The starting design is a 64-residue minibinder directed at the ribosomal protein S18 acetylase RimI from Microbacteriaceae.

Target sequence: MSVSIREARPEDAAALGVVHVQCWRESYSHLLSQQLLDSIRPEDRASRWEQIIASPTDQQWVAEVDGEIIGFAGTGPGRDDDAPRELELYALYVLTAHHGSGAGQDLLDASIGTLPAFLWIATDNPRAEAFYRRNGFEFDGTQKVAPFFGEMLRESRMIR

Starting sequence: SYNHYMKFYLSKEIKEKEIAVLEKLLALTDNPKEKERYRKMIEELREALRTGKSEVWLYFYGLY

Structure prediction before any mutation:
């Protein structure tokens, strides 16, 4: 089945809440406790997605297979005080069942194309690192520790 | 800037753990904006613990 990419719509918020939480569980199960990951409710993420989709400055894209959302990307202005680029890739996630489908590349191309940008990835994420390196990103040497619902997530910044 | 705050539904246990983490990060950072952000989140969590509310408004700084 082929992947299709489109802009997010307000009615996607519930599905995005579910997919986002599932992607966190798949991507961070070795970094964050299962208790924490289970405590994040999809309906709370859906409420945040309603705000995100309504943003006048942010752009969001979804990847679909057979009418089901299986991934997403979000972009907008750099959020850090020391942002090295004007454009930040806030998120790019694809459900594990659809890895290798080309969805990640299609989302990246639709969201930021070839533009200069920066992003943060969780430290010890070799699949994401390899993907972004293939797309011209390199670590800039900046790291941070961010609180994440009673736990901590170490993140590294990549720039292109 | 309030686009970075979102509503969470957290158990009492998770609220207490988040306060502990935020207090550690507050002590470690020299960045005034981060300090203010962490203080506001701690205040929000403590108020929610005091009132028994499950919902809180916290700055979102993770991967989206």
């Amino acid at each position: 089945m082929s992947v299709s990419i489109r802009e997010a719509r307000p009615e996607d918020a519930a599905a995005l809440g579910v997919v986002h939480v599932q992607c966190w569980r798949e991507s961070y199960s070795h970094l964050l406790s299962q208790q924490l990951l289970d405590s994040i409710r999809p309906e709370d993420r859906a409420s945040r997605w309603e705000q995100i989709i309504a943003s006048p400055t942010d752009q969001q894209w979804v990847a679909e297979v057979d009418g089901e959302i299986i991934g997403f990307a979000g972009t907008g202005p750099g959020r850090d005080d020391d942002a090295p680029r004007e454009l930040e890739l806030y998120a790019l996630y694809v459900l594990t069942a659809h890895h290798g489908s080309g969805a990640g590349q299609d989302l990246l191309d639709a969201s930021i194309g070839t533009l200069p940008a920066f992003l943060w990835i969780a430290t010890d994420n070799p699949r994401a690192e390899a993907f972004y390196r293939r797309n011209g990103f390199e670590f800039d040497g900046t790291q941070k520790v961010a609180p994440f619902f009673g736990e901590m997530l170490r993140e590294s910044r990549m720039i292109r | 800037s309030y686009n970075h705050y979102m509503k969470f539904y957290l158990s009492k246990e998770i609220k207490e753990k988040e306060i502990a983490v935020l207090e550690k990060l507050l002590a470690l950072t020299d960045n005034p904006k981060e300090k203010e952000r962490y203080r506001k989140m701690i205040e929000e969590l403590r108020e929610a613990l005091r009132t028994g509310k499950s919902e809180v408004w916290l700055y979102f700084y993770g991967l989206y």

The binder's first helix lies against the target segment from Val145 to Met152, and its second helix reaches target Asp81. Its N-terminal loop runs along target Asp44, Arg45 and Arg48, while its C-terminal tail extends to target Ala91 and Ile121. All structures here are predicted, and every binding outcome is computed from them rather than measured.

## Variant 1: Tyr9Met

Benchmarked against the starting design, the first incumbent, Tyr9Met ranks about equally for predicted binding. In the N-terminal loop, tyrosine rests against target Arg41 and Asp44, whereas methionine only grazes Asp44. The ring's packing therefore appears to contribute little.

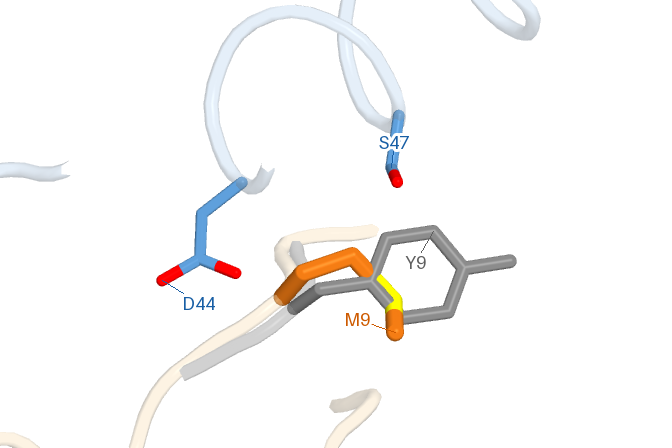
Tyr9Met near target Asp44 and Ser47, with the old binder laid onto the new pose, the old side chain gray, the new one orange and target residues blue. The close-ups each come from a single predicted structure, whose polar contacts are dashed; the text follows the consensus of the predictions, so the two can differ.

## Variant 2: Lys7His, Lys33Arg, Leu63Ile

If Lys7His, Lys33Arg and Leu63Ile go ahead, the incumbent is predicted to be roughly matched. Binder His7 adds contact with target Gln51, and Arg33 preserves the salt bridge to target Asp81. In the tail, Ile63 trades target Tyr28 and Glu155 for Trp120. These changes may be individually small or may cancel.

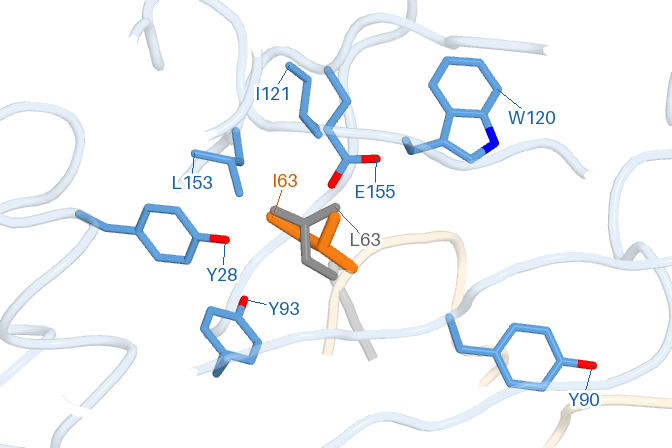
Leu63Ile with target Tyr28, Trp120, Ile121 and Glu155.

## Variant 3: Leu63Gln

Leu63Gln leaves predicted binding essentially unchanged. Packing against target Tyr28, Ile121 and Glu155 gives way to hydrogen bonds with target Tyr93 and Glu155. The amide's polar contacts plausibly compensate for the lost hydrophobic surface.

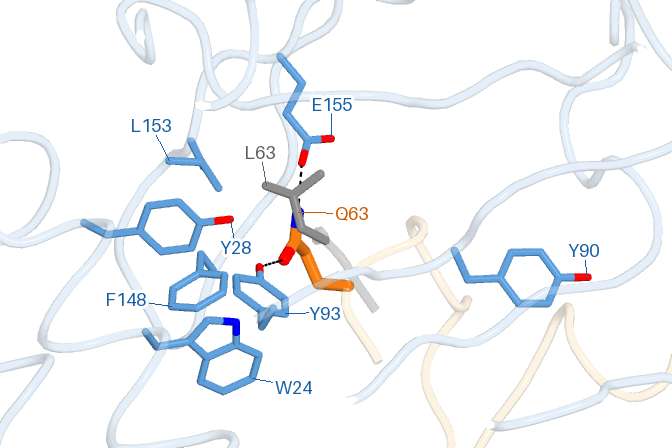
Leu63Gln with target Tyr28, Tyr93 and Glu155.

## Variant 4: Glu13Tyr

The prediction for Glu13Tyr is a neutral change. On the first helix, glutamate scarcely reaches target Gln35, while tyrosine lies against it and forms a hydrogen bond. Elsewhere, binder Lys17 gains a salt bridge to target Glu151 and binder His4 leaves target Arg79, with no net benefit.

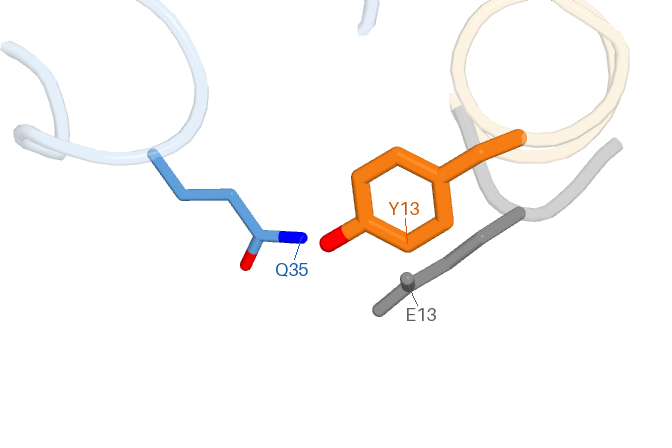
Glu13Tyr beside target Gln35.

## Variant 5: Glu13Leu, Tyr64Trp

Against the incumbent, Glu13Leu with Tyr64Trp ranks about level for predicted binding. Binder Leu13 only brushes target Gln35. The terminal tryptophan keeps tyrosine's contact with target Ala91 and adds His20, Trp49, Ile52, Gly74 and Tyr90, so broader side-chain packing here seems insufficient.

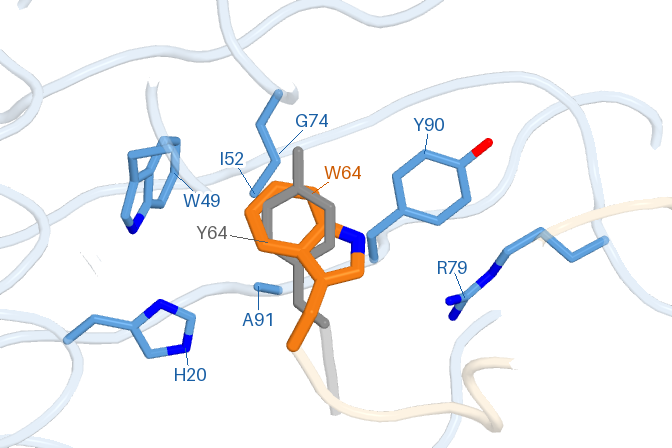
Tyr64Trp among target His20, Trp49, Ile52, Tyr90 and Ala91.

## Variant 6: Asn31Tyr, Tyr38Phe

With Asn31Tyr and Tyr38Phe in place, the variant is expected to match the incumbent. Loop position 31 loses a marginal contact with target Asp81, and position 38 on the second helix loses one with target Val145. Neither contact appears important.

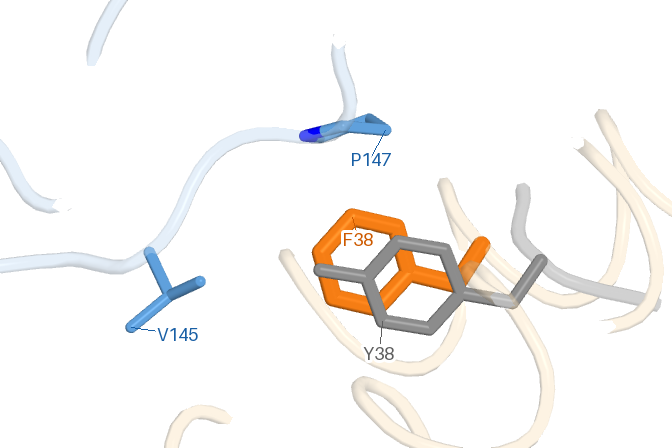
Tyr38Phe near target Val145 and Pro147.

## Variant 7: Tyr64Ala

Tyr64Ala strengthens predicted binding, and this variant replaces the starting design as the incumbent. Where tyrosine packs only against target Ala91, alanine also nestles against Leu89, Leu119 and Tyr132. Its backbone hydrogen-bonds to target Tyr132 and to the backbones of target Tyr90 and Trp120. Binder Leu63 gains backbone hydrogen bonds to target Tyr90 and Tyr93. The small side chain probably lets the tail seat in a way that neither aromatic residue allows.

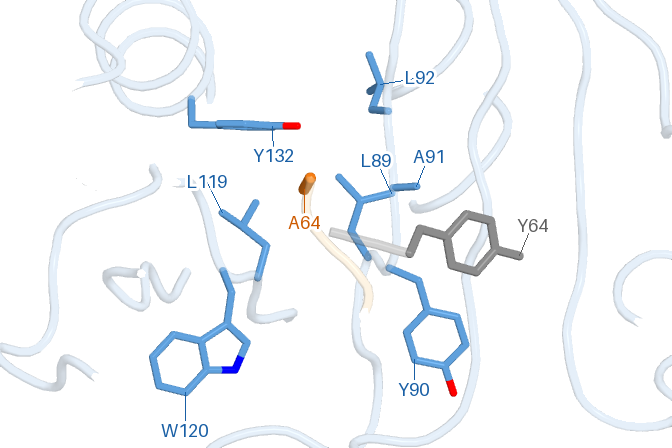
Tyr64Ala with target Leu89, Tyr90, Trp120 and Tyr132, the old binder laid onto the new pose.

## Variant 8: Gly62Ile

The computed result for Gly62Ile is a setback. Glycine at this tail position hardly engages the target, whereas isoleucine meets target Ala91 and forms a backbone hydrogen bond to target Arg79. However, binder Phe60 loses its own bond to that arginine, and binder Tyr61 and Leu63 lose target Pro147 and Tyr28, respectively. The branched residue may displace its neighbours.

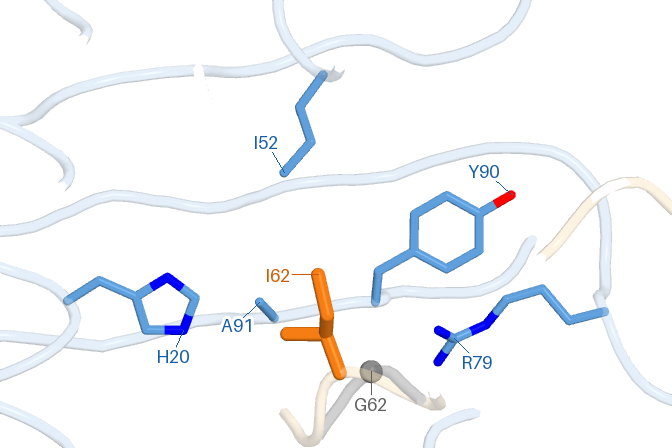
Gly62Ile with target Arg79, Tyr90 and Ala91.

## Variant 9: Leu28Glu

Compared with the incumbent, Leu28Glu ranks about equally for predicted binding. Neither side chain at this first-helix position makes a lasting target contact, which likely explains why the added charge is tolerated.

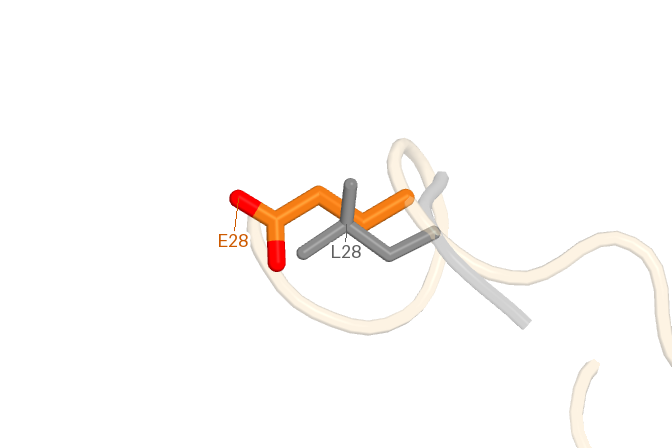
Leu28Glu, with no target residue close enough to draw.

## Variant 10: Lys33Tyr

If Lys33Tyr is introduced, modelled binding stays about level with the incumbent. Both side chains lean on target Asp81 from the second helix. The lysine forms no salt bridge in this incumbent, so removing its charge may cost little.

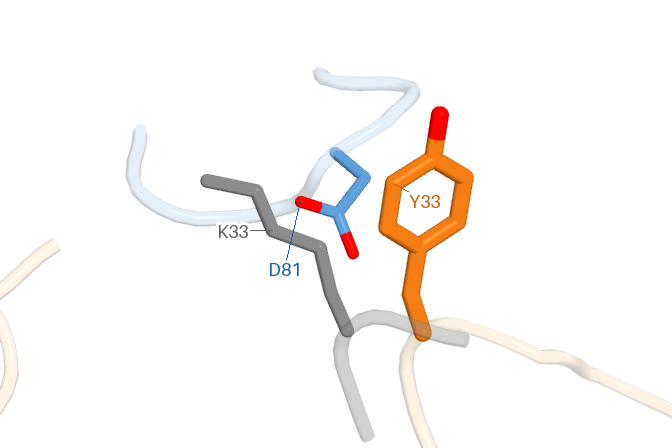
Lys33Tyr beside target Asp81.

## Variant 11: Tyr9Arg, Leu22Val, Phe60Asp

Tyr9Arg, Leu22Val and Phe60Asp together render the binder more potent in prediction, and all are carried forward. Binder Arg9 keeps the contact with target Asp44 and adds a salt bridge to it, despite the like charge of target Arg41 nearby. Binder Asp60 retains the backbone bond to target Arg79 and pairs with target Arg48. Valine, like leucine, touches target Pro147. Charge complementarity is a plausible cause, although no mutation is tested alone.

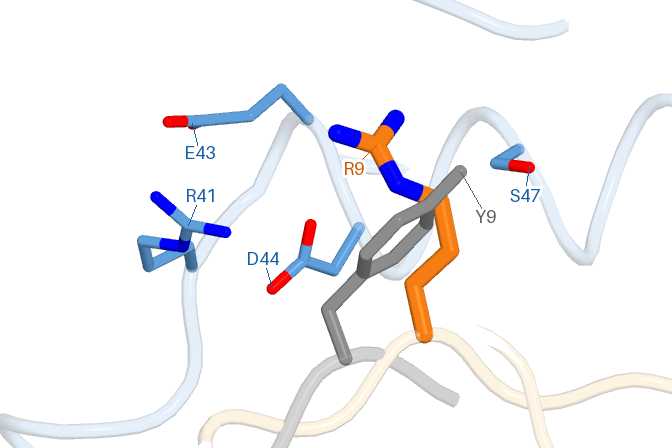
Tyr9Arg with target Arg41, Glu43 and Asp44.

## Variant 12: Gly62Ile

On this background, the prediction for Gly62Ile is an improvement, and it joins the incumbent. Isoleucine again replaces glycine's faint contacts with a backbone bond to target Arg79, but binder position 60 now keeps its own. Binder His4, Leu25 and Arg37 gain contacts with target Tyr90, Ala146 and Asp81, respectively, while binder Leu63 loses its backbone bond to target Tyr90. The reversal suggests that the preceding mutations change how the tail accommodates isoleucine.

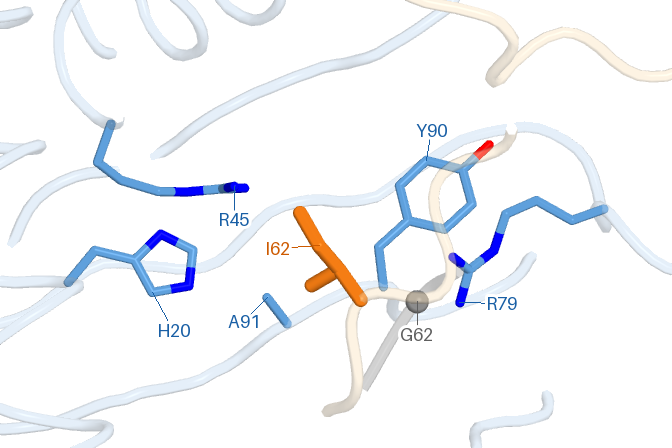
Gly62Ile with target Arg45, Arg79 and Tyr90.

## Variant 13: Tyr5Trp, Tyr61Phe, Leu63Tyr

Benchmarked against the incumbent, the Tyr5Trp, Tyr61Phe and Leu63Tyr variant ranks lower for predicted binding. Position 5 has no stable contact either way, and Phe61 keeps target Ala146 and Pro147. Binder Tyr63 shifts to target Tyr90, giving up target Ala122, Glu155 and the backbone bond to Tyr93. Binder Leu25 also loses packing. Bulk at position 63 is a likely but unisolated cause.

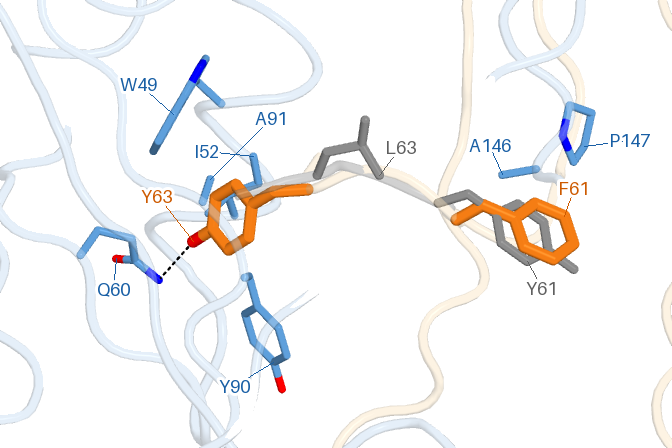
Leu63Tyr and Tyr61Phe with target Tyr90, Ala146 and Pro147, the old binder laid onto the new pose.

## Variant 14: His4Gly

If His4Gly goes ahead, the incumbent is predicted to remain the better binder. Histidine hydrogen-bonds to target Asp58 and sits against target Arg79 and Tyr90, and glycine keeps none of this. New salt bridges elsewhere apparently cannot replace this anchor for the N-terminal loop.

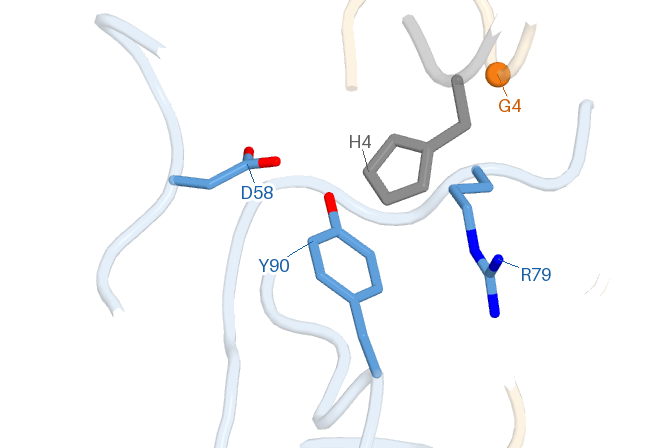
His4Gly with target Asp58, Arg79 and Tyr90.

## Variant 15: Tyr5Trp, Phe8Pro

Tyr5Trp and Phe8Pro make predicted binding far stronger, and both are retained. Previously unengaged, position 5 now hydrogen-bonds through its backbone to target Arg48 and Gln51. Position 8 moves from target Arg48 to Asp44 and Phe149. Binder Met6 also reaches that phenylalanine, and binder Arg9 adds backbone bonds to target Arg41 and Asp44. Proline may stiffen the loop into a favorable shape, but its effect is not separated from tryptophan's.

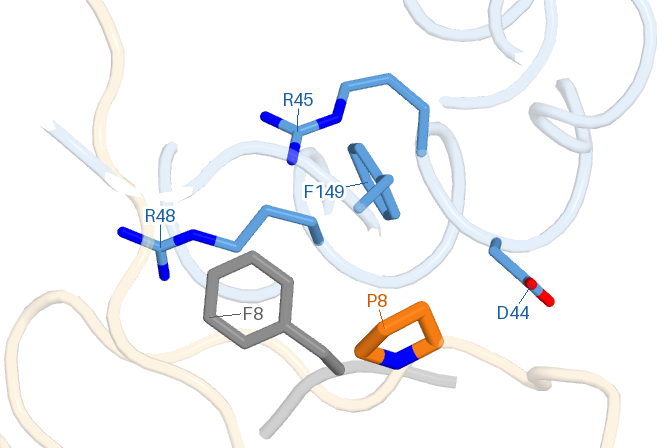
Phe8Pro with target Asp44, Arg48 and Phe149.

## Variant 16: Leu10Phe

The computed result for Leu10Phe is a large setback. This loop leucine rests against target Phe149, and with phenylalanine the binder cannot be placed reliably. The larger ring may not fit, though no dependable contacts are available to confirm this.

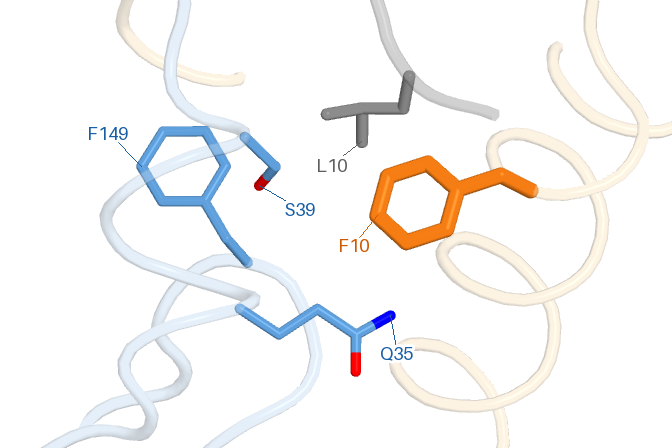
Leu10Phe near target Gln35, Ser39 and Phe149, the variant laid onto the earlier design's pose.

## Variant 17: Val21Trp, Leu63Trp

Against the incumbent, Val21Trp with Leu63Trp ranks far lower for predicted binding. On the first helix, Val21 fits against target Pro147, Gly150, Glu151 and Met152, while binder Leu63 lies among target Trp120, Ala122, Leu153 and Glu155. The variant yields no trustworthy binding arrangement. Crowding at either site or both could be responsible.

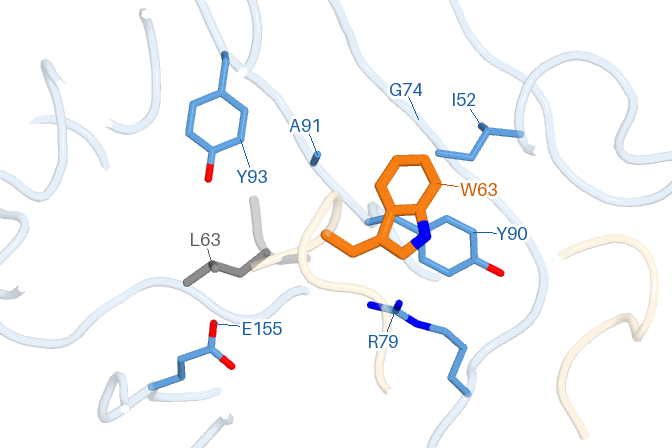
Leu63Trp with target Tyr90, Tyr93 and Glu155.

## The final design

The best design is variant 15, whose predicted binding far exceeds that of the start and whose interface is modelled with confidence. It carries Tyr5Trp, Phe8Pro, Tyr9Arg, Leu22Val, Phe60Asp, Gly62Ile and Tyr64Ala.

Final sequence: SYNHWMKPRLSKEIKEKEIAVVEKLLALTDNPKEKERYRKMIEELREALRTGKSEVWLYDYILA

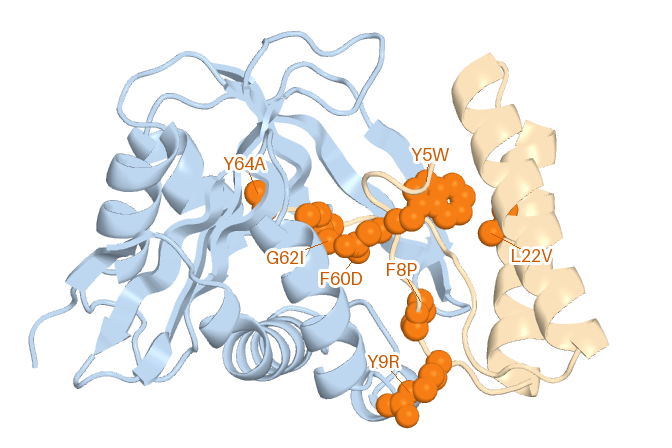
The final complex, with the target pale blue, the binder pale orange and side chains that differ from the start as orange spheres.

## What the target favors

In the binder's tail, the predictions favor a small residue at position 64, with its backbone paired to target Tyr90 and Trp120. They also favor Asp60 facing target Arg45 and Arg48, in combination with Val22 and with Arg9 facing target Asp44. Isoleucine at position 62 helps only once that set is present.

In the N-terminal loop, they favor keeping His4 and Leu10 and combining Trp5 with Pro8. On the first helix, the best design holds aliphatic Val21, Val22 and Leu25 against target Pro147, while Glu18 hydrogen-bonds to the backbone of target Phe149 and Gly150.

The predictions disfavor removing the side chain at binder position 4 or placing aromatic bulk at positions 10 and 64. The same caution applies less certainly to positions 21 and 63, where aromatics appear only alongside other mutations. The changes tried at positions 13, 28, 31, 33 and 38 offer no predicted gain.